The starting design was a 71-residue helical minibinder that lay with its first and fourth helices against the target, a DUF4259 domain-containing protein from Micromonosporaceae. Nothing here was measured: every structure and outcome is a computed prediction.

Target: MAVNRGEGDVGTFGTGPFSSDGALDFLDELAERLPQERAEVLRHMLGYVLANRDLLWREYFPDQVVAAAALVAATLPGGEHLQHRLTQVSDEPSAVTLPEPVPDLATSALQALHFVAGPGGPWHQGWTTETDQAEAQQTIDGLTAILQAANS

Starting design: SKMIERILRFVRSQDEDSYRRFERAYDAGDGDEFERLAEEAAAELARRGQTNRALDFLGRARRIADALRRR

A model of the two together, with the target as the first chain:
Amino acid sequence: MAVNRGEGDVGTFGTGPFSSDGALDFLDELAERLPQERAEVLRHMLGYVLANRDLLWREYFPDQVVAAAALVAATLPGGEHLQHRLTQVSDEPSAVTLPEPVPDLATSALQALHFVAGPGGPWHQGWTTETDQAEAQQTIDGLTAILQAANS
Amino acid sequence: SKMIERILRFVRSQDEDSYRRFERAYDAGDGDEFERLAEEAAAELARRGQTNRALDFLGRARRIADALRRR
Repeated sequence: MAVNRGEGDVGTFGTGPFSSDGALDFLDELAERLPQERAEVLRHMLGYVLANRDLLWREYFPDQVVAAAALVAATLPGGEHLQHRLTQVSDEPSAVTLPEPVPDLATSALQALHFVAGPGGPWHQGWTTETDQAEAQQTIDGLTAILQAANS
Repeated sequence: SKMIERILRFVRSQDEDSYRRFERAYDAGDGDEFERLAEEAAAELARRGQTNRALDFLGRARRIADALRRR
């Protein structure tokens, strides 16, 4: 059976925070953790990425960092649409959501997000069309606004 | 594991012959061959300007290759 490949095809690298295979693999790994462990998983990832820039592509990947920042943002004011998006990409959204808001992670999430998605970063550089670039930037701008507001 | 399923589905979306080579390496537990195939596929993605896809795919495929070597 022939499979049509469209912009929404599973297994591509989409412009949303949960729209790539790497992001979905990260959500699956998180779902295997106990609920009380999930915030610490994110804390370790975000801190590790910021401290170990040269090891990023062996341990954590740009789309997984964006997904982690989105999970932090989903617990914060303005992040309600991210919670809705999780219900669309996960069979069990409660298994990948943080049980409590983690505003202390907002600073590290913002720093890690801008490391991978700012100018010169691999998320920023990875888009082959101007439309995808603009949509990917809208994703980052939305996450930034949520995370910045939590830091003030 | 959903990671191997997603990797194989992605490879198949690019090329059916590549998919069969990856599948054979996986079934044989051949982590070295799996990684070699992944490096070739990632290099092609990078030549097409798809740098973020290349990095993500290669990193995840290397995790599978390492797991195969431990079996």

On binder helix 1, R6 formed salt bridges with target D25 and D28, and R9 with target D21. On helix 4, L55 rested against target W57, while R60 and R63 both met target F61. Each design was made from, and compared with, the best so far, called the incumbent.

## Design 1: position 55

The first substitution was L to E at position 55, where the leucine lay against target W57. Predicted binding was reduced, and the binder could not be placed reliably. A carboxylate was probably a poor replacement for a nonpolar partner to the indole ring.

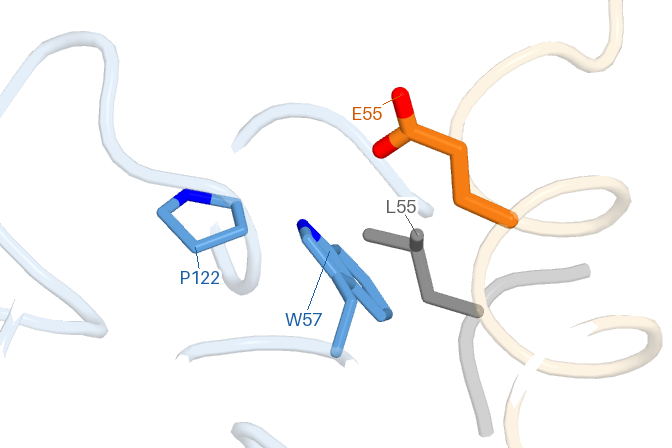
L to E at position 55 near target W57 and P122, with the old side chain gray, the new one orange and target residues blue. Throughout, dashed lines are the polar contacts of just the one model drawn; a bond that most other predictions lack is treated as absent in the text.

## Design 2: position 63

R to E at position 63 replaced an arginine that paired with target E29, hydrogen-bonded to the backbone of target E59 and contacted target F61. The calculation strongly disfavored it and gave no dependable pose. Reversing the charge near two target glutamates plausibly caused repulsion.

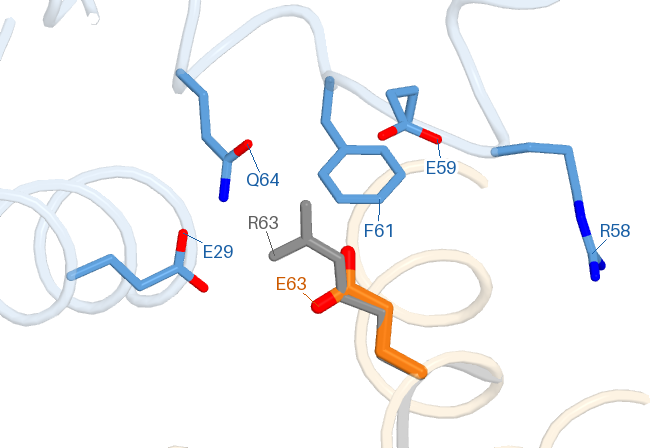
R to E at position 63, overlaid on the incumbent's pose, with target E29, E59 and F61.

## Design 3: position 63

R to N at position 63 exchanged the same arginine for a short, neutral amide. This design was inferior by the score, and its placement was uncertain. Simply avoiding a negative charge seemed insufficient, suggesting that the position needed reach, positive charge or both.

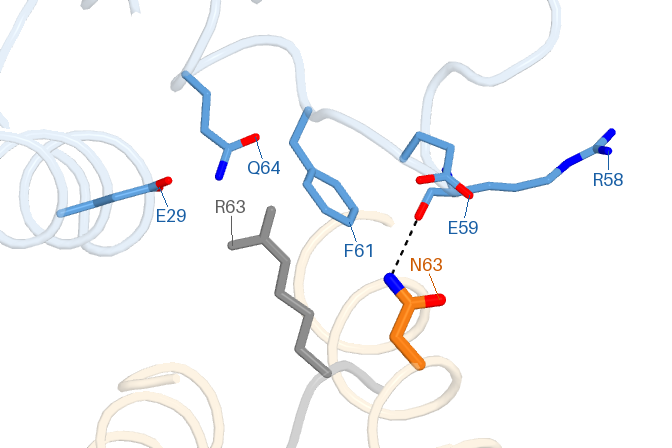
R to N at position 63, with target E29, E59 and F61.

## Design 4: positions 49 and 52

G to P at position 49 came with N to E at position 52. The loop glycine had grazed target T128, and the helix 4 asparagine had sat against target G126. The predicted effect was strongly negative, with no trustworthy pose. Proline may have strained the loop, or glutamate may have fitted badly, but the two could not be separated.

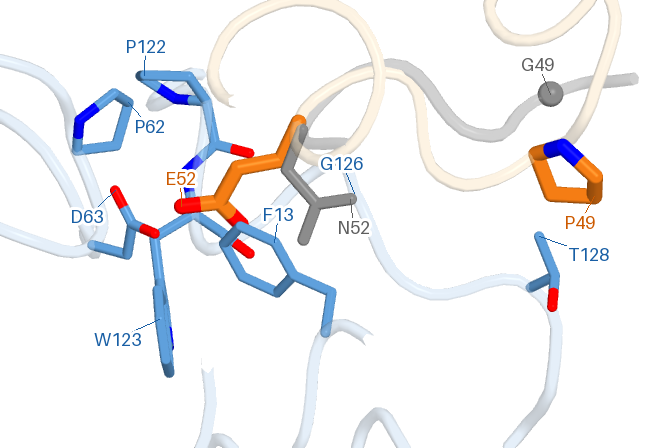
G to P at position 49 and N to E at position 52, overlaid on the incumbent's pose, with target P122, G126 and T128.

## Design 5: position 52

N to Q at position 52 lengthened the side chain beside target G126 by one methylene. Predicted binding was greatly reduced, and no clear binding arrangement emerged. Since the amide was preserved, the likely problem was length, as though the site had little room to spare.

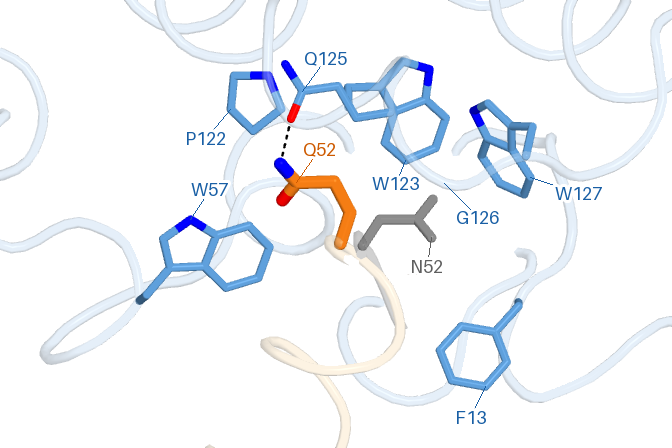
N to Q at position 52, with target W57, P122, Q125 and G126.

## Design 6: positions 2 and 49

This design combined K to Y at position 2 with G to Q at position 49. Both loop residues had made only glancing contacts, the lysine with target D25, D28 and D91 and the glycine with target T128. The pair was expected to hurt badly, and the pose was unresolved. Losing a positive charge near acids or losing glycine's flexibility could each have contributed.

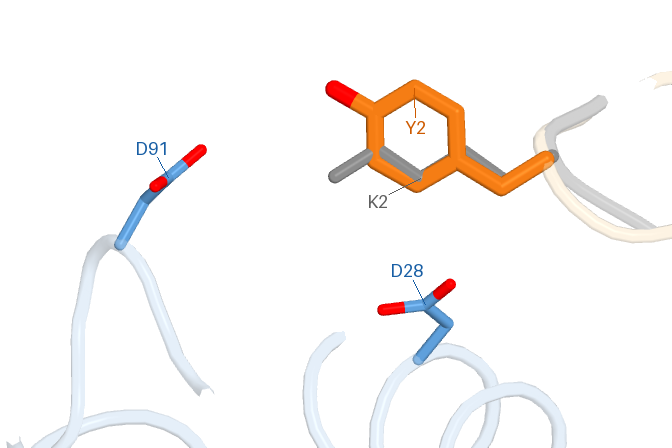
K to Y at position 2, overlaid on the incumbent's pose, with target D28 and D91.

## Design 7: position 50

Q to N at position 50 shortened a loop residue that brushed target T128. Predicted binding was improved, and this became the incumbent. Binder N50 still only skimmed T128, but binder N52 gained contact with target Q125, while binder R63 lost its salt bridge to target E29. The benefit may have been indirect, through the seating of helix 4, and that salt bridge appeared dispensable.

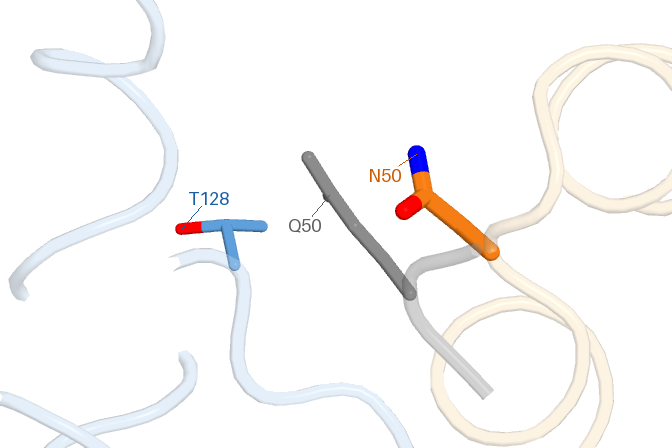
Q to N at position 50, with target T128.

## Design 8: positions 6 and 53

R to K at position 6 was paired with R to L at position 53. Binder R6 had lain against target D21 and L24 while bridging to D25 and D28, and binder R53 had contacted target F13. The result was far inferior by the score and could not be positioned with confidence. Lysine may have failed to span both aspartates, though the leucine could also have been responsible.

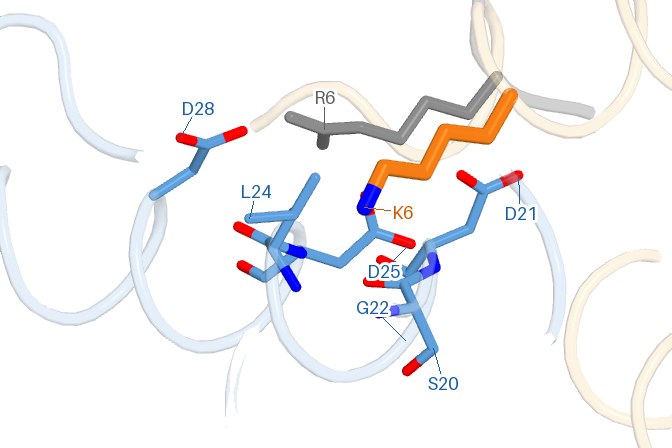
R to K at position 6, overlaid on the incumbent's pose, with target D21, L24, D25 and D28.

## Design 9: position 53

R to I at position 53 put a branched hydrophobe in place of the arginine beside target F13. The calculation disfavored it. The isoleucine met target V3 instead, and binder R60 picked up target D21, but binder F10, N52 and D56 lost contact with target F13, Q125 and W57, respectively. Those losses probably outweighed the gains.

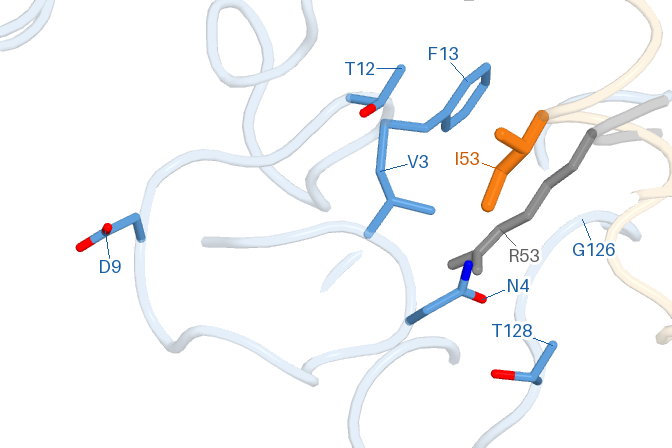
R to I at position 53, with target V3 and F13.

## Design 10: position 63

R to K at position 63 kept the charge on a residue that now only grazed target R58, E59 and F61. Predicted binding was essentially unchanged, so the incumbent stayed. The lysine settled against target F61 and binder R60 gained a salt bridge to target D63, while binder N52 lost a hydrogen bond to the backbone of target P122. Either long, positive side chain apparently served here.

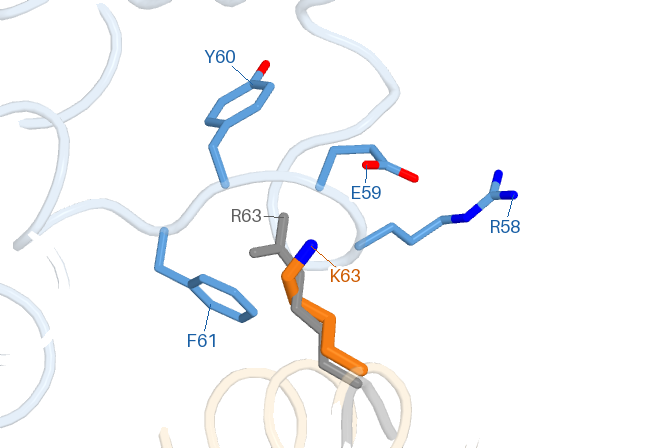
R to K at position 63, with target R58, E59 and F61.

## Design 11: positions 53 and 63

R to E at position 53 was combined with R to K at position 63, replacing the arginine against target F13 and the one skimming target R58, E59 and F61. This design was superior by the score, and both substitutions were carried forward.

The pose shifted. Binder E53 had no lasting target contact, while K63 met target F61 and hydrogen-bonded to the backbone of target E59. Binder F10 and N52 let go of target F13 and Q125, respectively. Because the lysine alone had been neutral, the glutamate probably mattered, by itself or together with it, perhaps by letting the binder reseat.

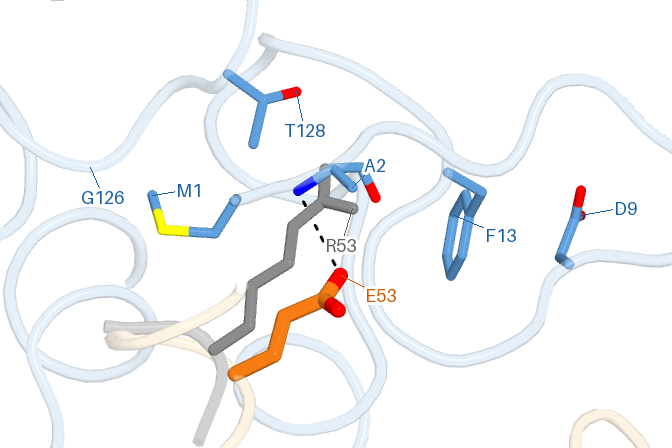
R to E at position 53, with target M1, A2, D9 and F13.

## Design 12: positions 56 and 59

D to L at position 56 and G to L at position 59 both altered helix 4. The aspartate had touched target W57 and sat near the like-charged target D63, and the glycine had lightly met target W57 and F61. The predicted effect was strongly negative, leaving no reliable pose. Added bulk may have crowded the aromatic rings and outweighed any relief of repulsion, but neither substitution was tested alone.

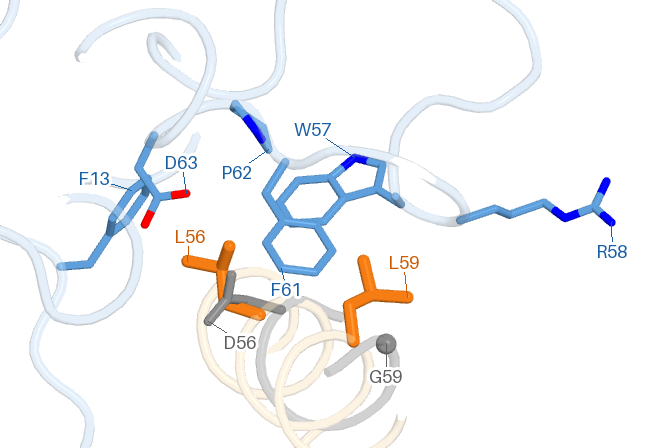
D to L at position 56 and G to L at position 59, with target W57, F61 and D63.

## Design 13: position 55

L to R at position 55 replaced the leucine against target W57 with a positive residue. It was expected to hurt considerably. In a shifted pose, the arginine kept contact with W57 and hydrogen-bonded to target Q125, and binder R60 bridged to target D63. These gains did not explain the outcome, although poor results with both charges suggested a preference for a nonpolar side chain.

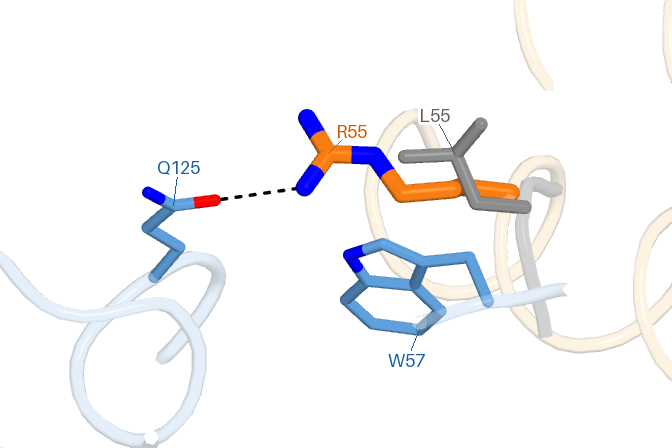
L to R at position 55, with target W57 and Q125.

## Design 14: position 3

M to F at position 3 changed the residue at the start of helix 1 that leaned on target D25. The calculation heavily disfavored it, and the binder's placement became uncertain. A large, rigid ring may not have fitted where methionine could bend.

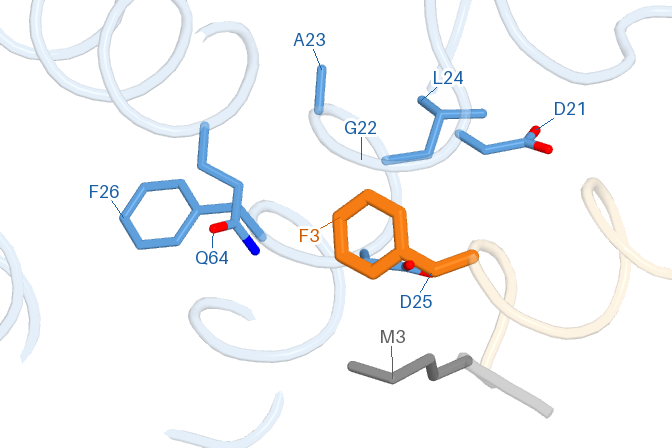
M to F at position 3, overlaid on the incumbent's pose, with target G22, D25 and F26.

## Design 15: position 3

M to P at position 3 replaced the same methionine beside target D25. The predicted effect was positive, making this the incumbent. Proline kept that contact, with no others gained or lost. It is compact and often well tolerated in a helix's first turn, so it may have steadied this end without crowding the target.

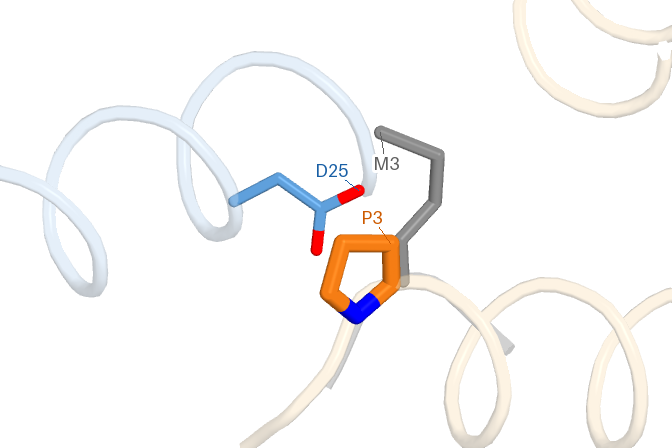
M to P at position 3, with target D25.

## Design 16: positions 7 and 24

I to L at position 7 in helix 1 came with R to A at position 24 in helix 2. Neither original residue had a persistent target contact. Predicted binding was reduced. The replacements made no such contacts either, so the interface offered no explanation, though the binder's own packing may have changed.

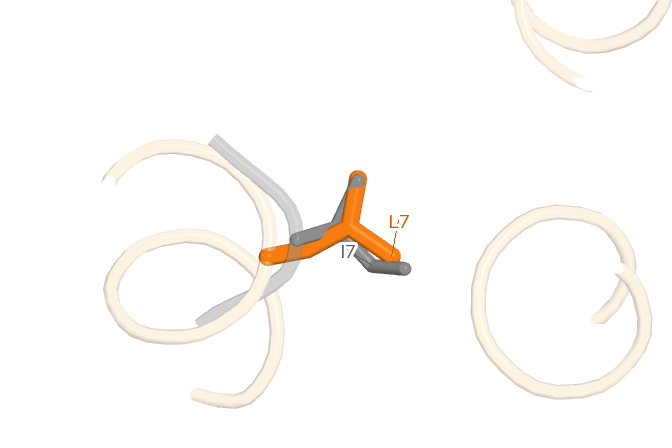
I to L at position 7, with no target residue near enough to be drawn.

## The best design and what the target wants

Design 15 was the overall best, far superior to the start by the score and with a confidently predicted interface. It carried M to P at position 3, Q to N at position 50, R to E at position 53 and R to K at position 63.

Final design: SKPIERILRFVRSQDEDSYRRFERAYDAGDGDEFERLAEEAAAELARRGNTNEALDFLGRARKIADALRRR

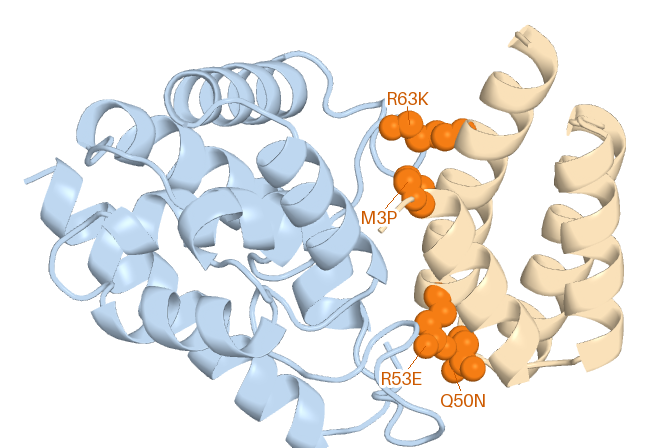
The final complex, with the target pale blue, the binder pale orange and side chains that differ from the start as orange spheres.

The predictions favored a binder that engaged two patches. At the target's acidic helix, binder R6 bridged to D25 and D28, compact P3 rested against D25, and the backbone of S1 hydrogen-bonded to D28. Nearby, binder R9 and F10 met target V10 and G11. At the aromatic patch, binder N52, L55 and D56 gathered around target W57, with N52 also hydrogen-bonding to the backbone of target P122, while binder R60 and K63 lay against target F61.

On the binder, the calculation preferred short amides at 50 and 52, glutamate at 53 when paired with K63, a nonpolar residue at 55 and a long, positive side chain at 63. It argued against an aromatic ring at 3, extra length at 52, isoleucine at 53, either charge at 55, and acidic or short residues at 63. Keeping binder R6, G49, D56 and G59 also looked prudent, though each was changed only as part of a pair.